# Editing a nanobody against a fungal HNH endonuclease

The surface this nanobody covers on an HNH endonuclease from Agaricomycetes combines a helical phenylalanine, nearby acidic side chains and a loop with accessible backbone. Every structure described here is a computed model, and every gain, loss or lack of change is a computed estimate, not a measurement.

Target sequence: MAEVESSPATIEINDALFCQHYKEVCAICGYDGREENDAFFGFDPIDREGIEAPSATINKDGDYQCKKHALTACNQCYGWKKQITRLRTQAKKAGKK

Starting nanobody: QWQLVESGGGLVQAGGSLRLSCTASGFTFSSYWMGWYRQTAGNEREWVAFITTVGRTKYADSVKGRFTISRDNAKNTVYLQMNSLKPEDTAVYYCATIRPGSGMEADYWGQGTPVTVSS

Predicted complex (target, then binder):
């Protein structure tokens, strides 16, 4: 009974939120988590491209893990802060606010 | 007027535990992200942990797995449970309100509560 509003269900992978389709920005369900994820990593919001989680396997405990390393908190596969920083730079080059 | 009052600090042996509390008044506590910071002599304050309005938490690498932040909005109180304490955890601990997205900058600070971890 945590949610009162009918917001889409989210998935949290290594400190970033995604929709059920593993997208930070998703045209299918209308989810846009960029402001929340920017804030969680200490950034002001910017109109940047969204990150996407790669397809994952689910271990026997039901946790998502990266395919390459079988880790639930993999810095290489789930290094969201680095990816977001790169996308923020790209957005600034394109004149986005 | 806004107040943040920390308590629960003290002297503890390495490997021990302490629970810090921070009670807020004068503002709508449930509407603010809350954080804990710490400061050693001669250094800038260092972020330790934060908790969002909906209960999501994040920790500095140096404390991950040992410290737990929580909040009780009915009591206007944020907590820091500190387990497996080490001498390098010795610091003055501050609670603060956090403005999301501003590099985790604190908006308002408490007075601090000193914690000493002896070896």
């Amino acid at each position: 009974m945590a949610e009162v509003e009918s917001s889409p269900a989210t998935i949290e992978i290594n400190d970033a939120l995604f929709c059920q389709h593993y997208k930070e920005v998703c045209a299918i369900c209308g989810y846009d988590g960029r402001e929340e994820n920017d804030a969680f990593f200490g950034f002001d919001p910017i109109d940047r491209e969204g990150i996407e989680a790669p397809s994952a396997t689910i271990n026997k405990d039901g946790d998502y893990q990266c395919k390459k390393h079988a880790l639930t908190a993999c810095n290489q596969c789930y290094g969201w802060k680095k990816q977001i920083t790169r996308l923020r730079t790209q957005a600034k080059k394109a004149g986005k606010k | 007027q806004w107040q943040l009052v920390e308590s629960g600090g003290g002297l503890v042996q390495a490997g021990g535990s302490l629970r810090l509390s921070c009670t807020a008044s004068g503002f709508t506590f449930s509407s603010y992200w809350m954080g804990w910071y710490r400061q050693t002599a001669g250094n800038e304050r260092e972020w330790v942990a934060f908790i969002t309005t909906v209960g999501r938490t994040k920790y500095a690498d140096s404390v991950k797995g040992r410290f737990t932040i929580s909040r009780d909005n009915a009591k206007n109180t944020v907590y820091l449970q500190m387990n497996s304490l080490k001498p390098e955890d010795t610091a003055v601990y501050y609670c603060a309100t956090i403005r999301p997205g501003s590099g985790m900058e604190a908006d308002y600070w408490g007075q601090g509560t000193p914690v000493t971890v002896s070896s």

Numbering runs sequentially along each chain, not by an antibody scheme, and residues belong to the binder unless identified as the target's.

At the start, W33 in CDR1 and F50, T52, R56 and K58 in CDR2 gather around target F40. R56 also forms salt bridges with target E12 and E36, while G103 and M104 in CDR3 meet target G42. Each candidate is made from and compared with the current lead, initially this starting design.

1. What happens when R56→K in CDR2 joins G101→Y, S102→H and G103→H in CDR3? The predicted effect is strongly negative. No reliable binding pose emerges, so the new contacts are unknown. Lysine keeps the charge of R56 but lacks the broad guanidinium group that may help it span target E12 and E36. The new rings could also crowd the loop around target G42.

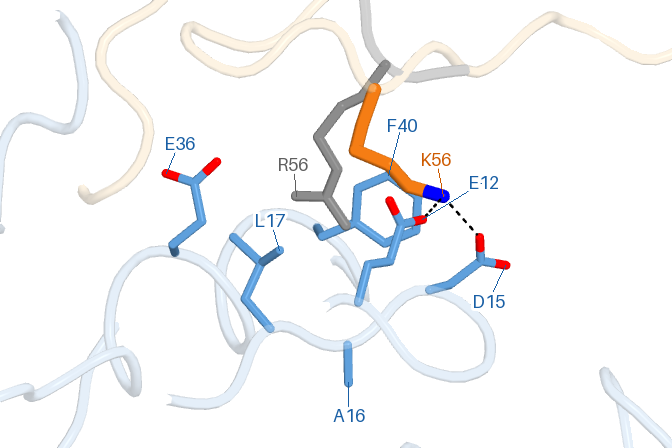
R56→K beside target E12, L17, E36 and F40, with the old side chain gray, the new one orange and target residues blue. In every panel, a dashed line is a polar contact in that particular model; the text counts only contacts that most of the models share.

2. How does a candidate with W33→F, F50→I, G101→N and M104→T fare? It shows a large negative predicted effect and cannot be placed confidently on the target. In the current lead, W33 and F50 rest against target F40, M104 lies on target G42, and G101 only grazes the surface. Shrinking three packing side chains may loosen the fit, though no single edit can be blamed.

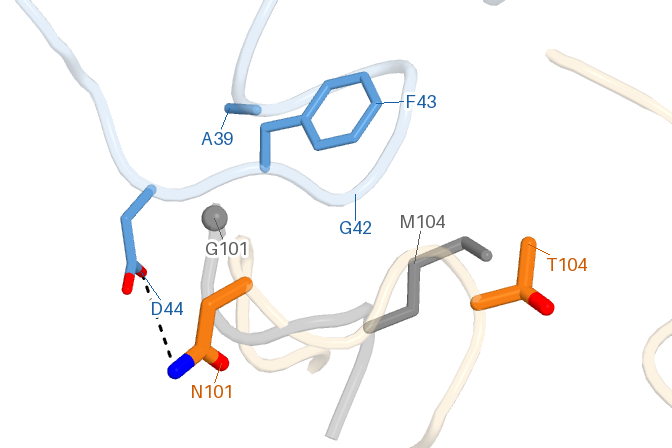
G101→N and M104→T near target A39, G42, F43 and D44.

3. What follows from F50→Y, T52→L, G101→F and S102→R? The prediction is sharply negative, with no dependable pose. The CDR2 edits add a hydroxyl and a larger aliphatic group where target F40 is already in contact. The CDR3 edits put bulky side chains where small residues skim target G42 and D44. Crowding at either site is plausible.

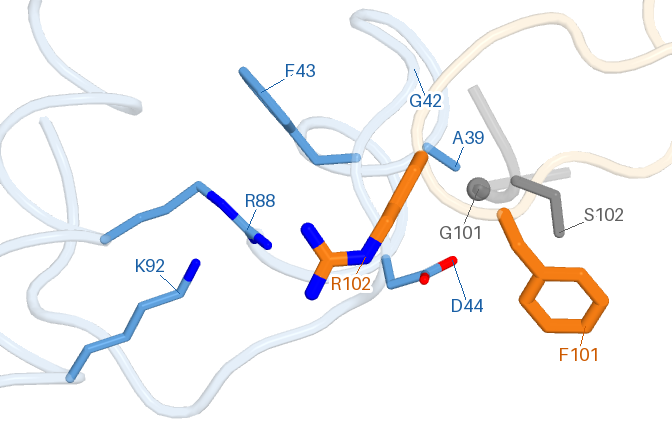
G101→F and S102→R overlaid on the earlier design's pose, with target A39, G42, F43, D44, R88 and K92.

4. Suppose CDR2 takes F50→L, T52→Y, R56→W and K58→V together: what results? The predicted effect is heavily negative, and the binding geometry is unresolved. All four original residues touch target F40, so its surroundings are reshaped at once. Tryptophan also has no charge with which to replace the salt bridges from R56 to target E12 and E36.

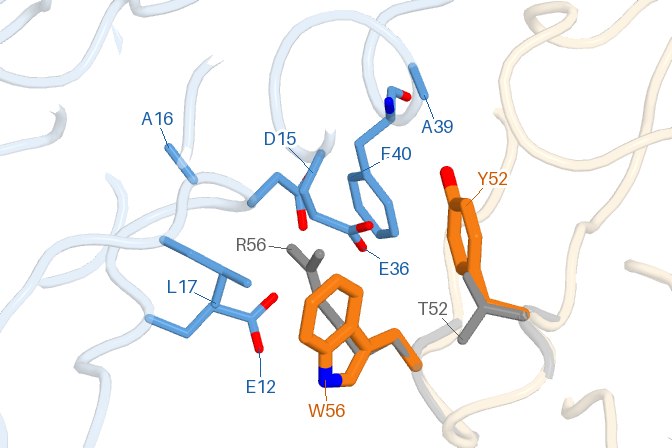
R56→W and T52→Y on the earlier design's pose, near target E12, L17, E36 and F40.

5. What do W33→Y, T53→S, S102→F and G103→Y do? Their joint predicted effect is strongly negative, leaving no trustworthy pose. Tyrosine offers less ring surface than W33 lays against target A39 and F40. G103 hydrogen-bonds to target G42 through the two backbones, an approach that adjacent aromatic residues might obstruct. T53, in CDR2, has no stable contact to lose.

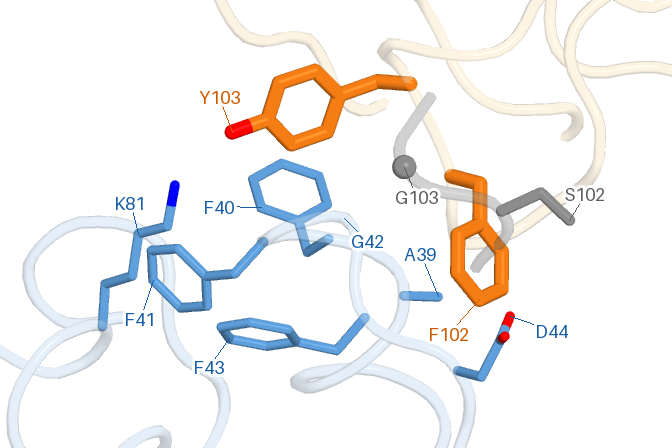
S102→F and G103→Y on the earlier design's pose, beside target A39 through D44 and K81.

6. How does K58→W perform alone? A large negative effect is predicted, and the nanobody finds no convincing placement. K58 lies against target F40 with a slender, flexible chain ending in a positive charge. A rigid indole probably fits that space poorly, and it gives up a charge suited to this acidic neighborhood.

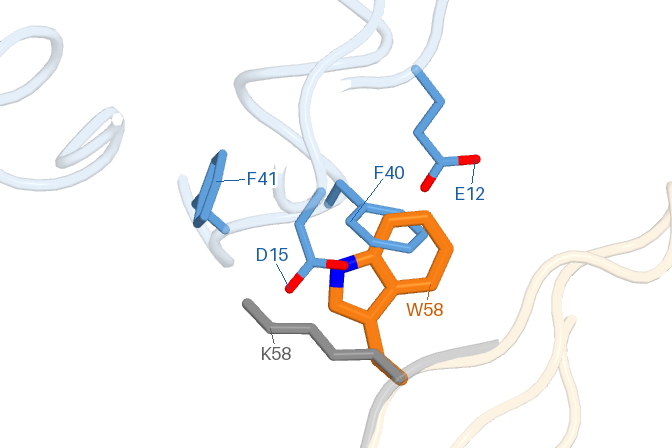
K58→W on the earlier design's pose, with target E12, D15, F40 and F41.

7. What comes of T53→I, S102→F, G103→Y and M104→S? The predicted effect is negative by a wide margin, without a reliable pose. Serine removes most of the side chain that M104 sets against target G42. The aromatic pair at 102 and 103 recurs from candidate 5, which makes it a suspect, although other edits accompany it both times.

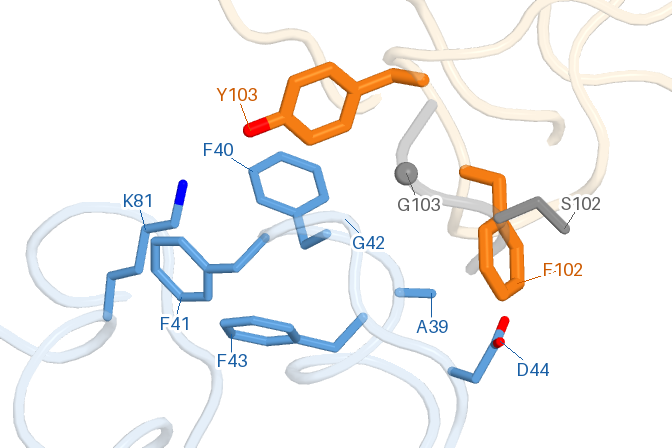
S102→F and G103→Y superimposed on the earlier design's pose, near target A39 through D44 and K81.

8. What is the result of T57→A in CDR2 with G103→D, M104→Y and D107→L in CDR3? The predicted effect is strongly positive, and all four edits pass into the current lead. Where methionine touches only target G42, Y104 packs against target F40, F41 and G42 and hydrogen-bonds to the backbone of target F40 and G42. D103 keeps the backbone bond to target G42, so glycine is not essential there. Elsewhere, K58 gains a salt bridge with target D15, and S102 gains a backbone bond with target G42. A57 only brushes target D15 and F40, and position 107 has no lasting contact before or after. Tyrosine, which combines a broad ring with hydrogen bonding, is a plausible contributor, but the gain belongs to the set.

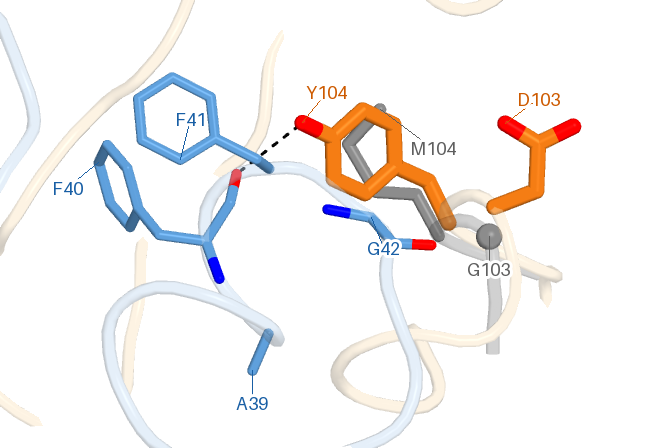
M104→Y and G103→D beside target A39, F40, F41 and G42.

9. How do S31→N, R99→K, S102→G and Y104→G affect the current lead? Their predicted effect is severely negative, and no pose is well supported. Glycine removes both the Y104 ring and the hydroxyl of S102, a residue that now hydrogen-bonds to target D44. It may also make CDR3 too flexible. S31 in CDR1 and R99 in CDR3 have no consistent target contacts, though indirect effects remain possible.

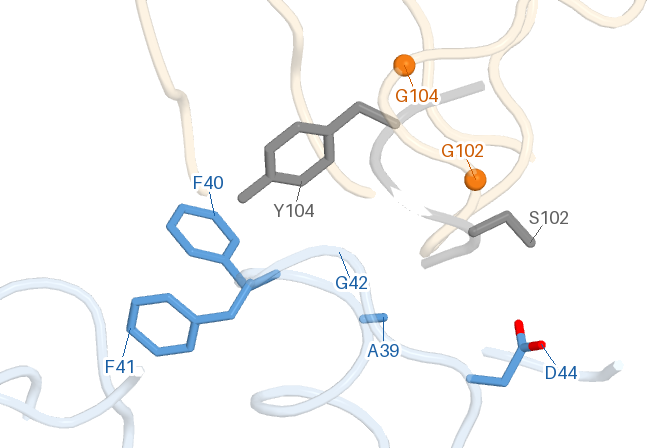
Y104→G and S102→G with target A39, F40, F41, G42 and D44.

10. What does I98→V in CDR3 do by itself? The predicted effect is positive, and V98 joins the current lead. Neither isoleucine nor valine holds a contact with the target, and Y104 actually loses its hydrogen bond to the backbone of target G42. The contacts do not explain the gain; the smaller side chain may alter how the loop settles.

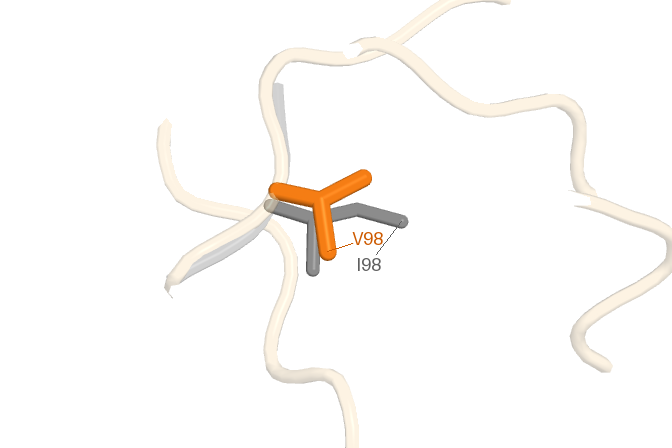
I98→V, with no target residue near enough to draw.

11. Where do A57→S, K58→I, G101→L and S102→R take the design? The predicted effect is strongly negative, with the pose left uncertain. Isoleucine cannot keep the salt bridge from K58 to target D15. In the current lead, G101 bonds backbone to backbone with target A39, and S102 bonds with target G42 and D44. Arginine might seem a match for that aspartate, but such a close approach may need small residues.

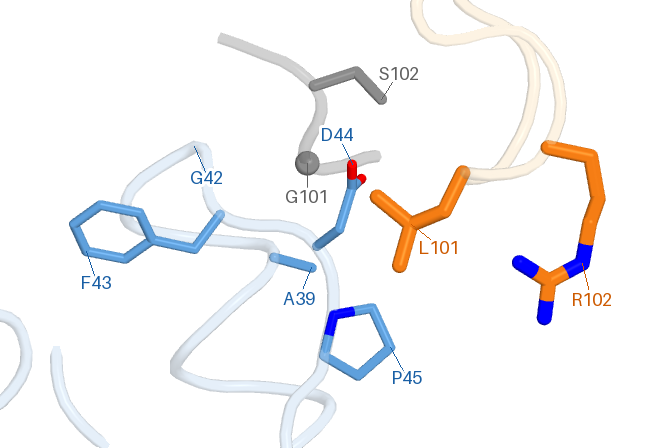
S102→R and G101→L on the earlier design's pose, near target A39, G42, F43, D44 and P45.

12. What if the only edit is Y104→R? This has a large negative predicted effect. Arginine still rests on target G42, but the packing against target F40 and F41 disappears, as does the hydrogen bond to the backbone of target F40. Length and hydrogen-bond donors apparently cannot stand in for tyrosine's ring and hydroxyl.

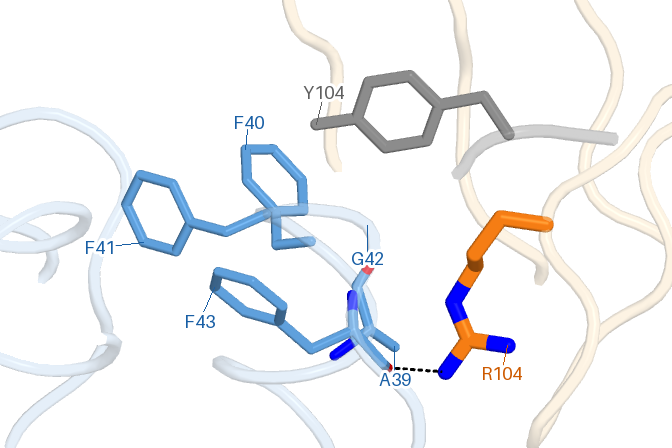
Y104→R beside target A39, F40, F41, G42 and F43.

13. How does the combination R56→Y, K58→N, P100→H and D103→T turn out? The prediction is steeply negative, and no credible pose appears. The CDR2 edits remove the charges that pair with target E12, E36 and D15, a likely cost. In CDR3, P100 lightly touches target A39 and D44, and D103 bonds through its backbone, so those edits may act through loop shape.

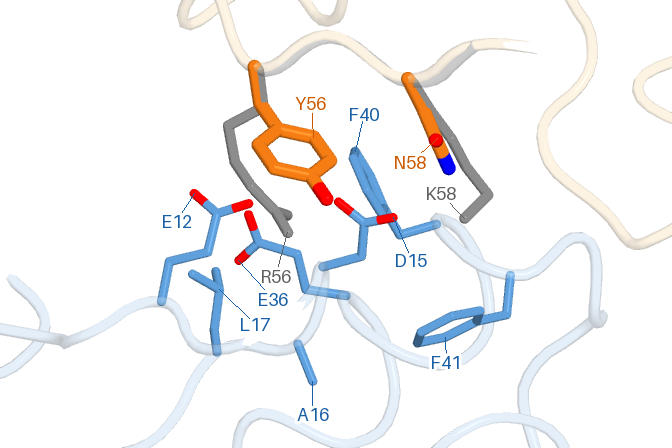
R56→Y and K58→N on the earlier design's pose, with target E12, D15, E36 and F40.

14. What about W33→R, T52→S, R56→Y and S102→T? A strongly negative effect is predicted, with no secure placement. W33, T52 and R56 all help enclose target F40, and the edits trade an aromatic face for a charge, trim a methyl group and remove salt bridges, respectively. Threonine keeps a hydroxyl at 102, but its branch might disturb bonding to target D44. These possible costs cannot be separated.

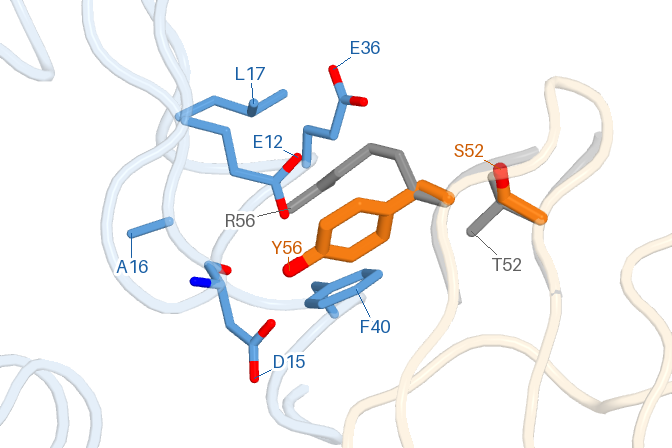
R56→Y and T52→S on the earlier design's pose, near target E12, D15, L17, E36 and F40.

15. How does Y104→T compare with the current lead? Its predicted effect is negative and large, and the complex cannot be modelled with confidence. Threonine has a hydroxyl but is probably too short to reach the backbone of target F40 or to cover target F41 and G42. Together with candidate 12, this suggests that tyrosine's shape and reach matter.

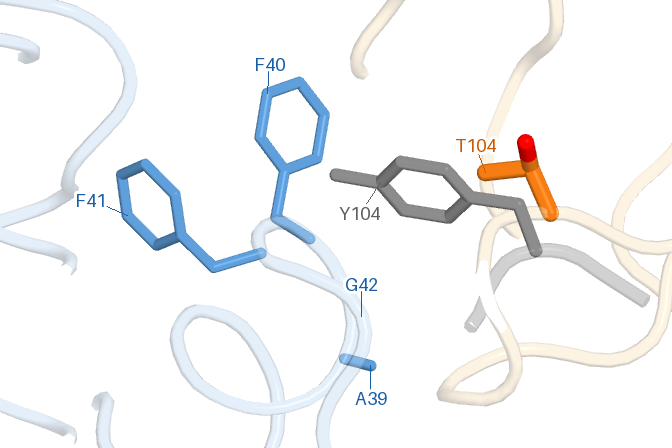
Y104→T with target A39, F40, F41 and G42.

16. What does E105→P in CDR3 bring? The predicted effect is negative, so the current lead stands. Neither residue at 105 keeps a target contact. R99 gains a salt bridge with target D44, and Y104 regains its bond to the backbone of target G42, so the contacts do not account for the decline. Proline may strain the loop by restricting its backbone.

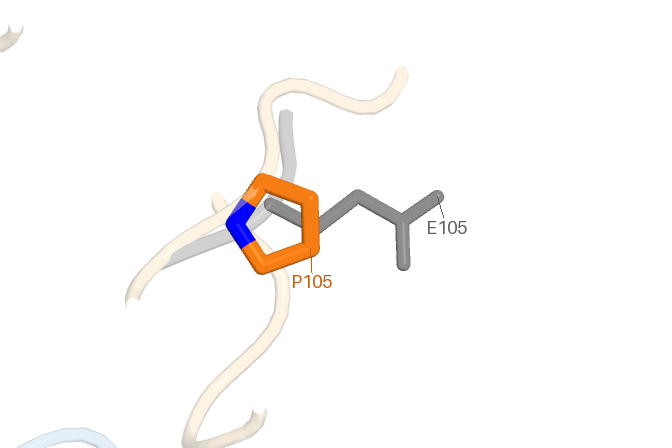
E105→P, with no target residue close enough to show.

The best design overall is candidate 10, which carries T57→A, I98→V, G103→D, M104→Y and D107→L. Their predicted effect relative to the start is strongly positive, and confidence in the modelled interface is moderate.

Final nanobody: QWQLVESGGGLVQAGGSLRLSCTASGFTFSSYWMGWYRQTAGNEREWVAFITTVGRAKYADSVKGRFTISRDNAKNTVYLQMNSLKPEDTAVYYCATVRPGSDYEALYWGQGTPVTVSS

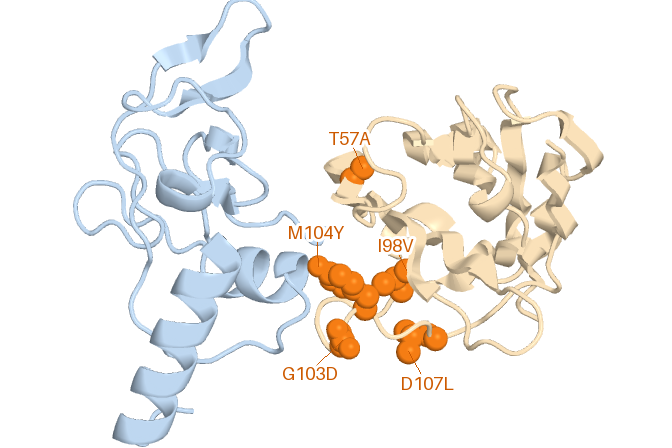
The whole final complex, with the target pale blue, the binder pale orange and side chains that differ from the start as orange spheres.

For this target, the predictions favor a binder that surrounds target F40 with aromatic W33 and F50, compact T52 and the long chains of R56 and K58. They favor positive charges at 56 and 58, facing target E12, E36 and D15. In CDR3, they favor small residues at 101 and 102, a backbone from 101 to 103 that can bond with target A39 and G42, and a serine hydroxyl near target D44. Tyrosine at 104 completes the patch by covering target F40, F41 and G42.

Single edits support Y104, K58 and, away from the interface, V98; the other side-chain preferences at the interface are inferred from contacts and grouped edits. The predictions disfavor arginine or threonine at 104, tryptophan at 58 and proline at 105. More tentatively, they disfavor bulk at 101 and 102, rings at 103, replacing R56 and thinning the packing around target F40.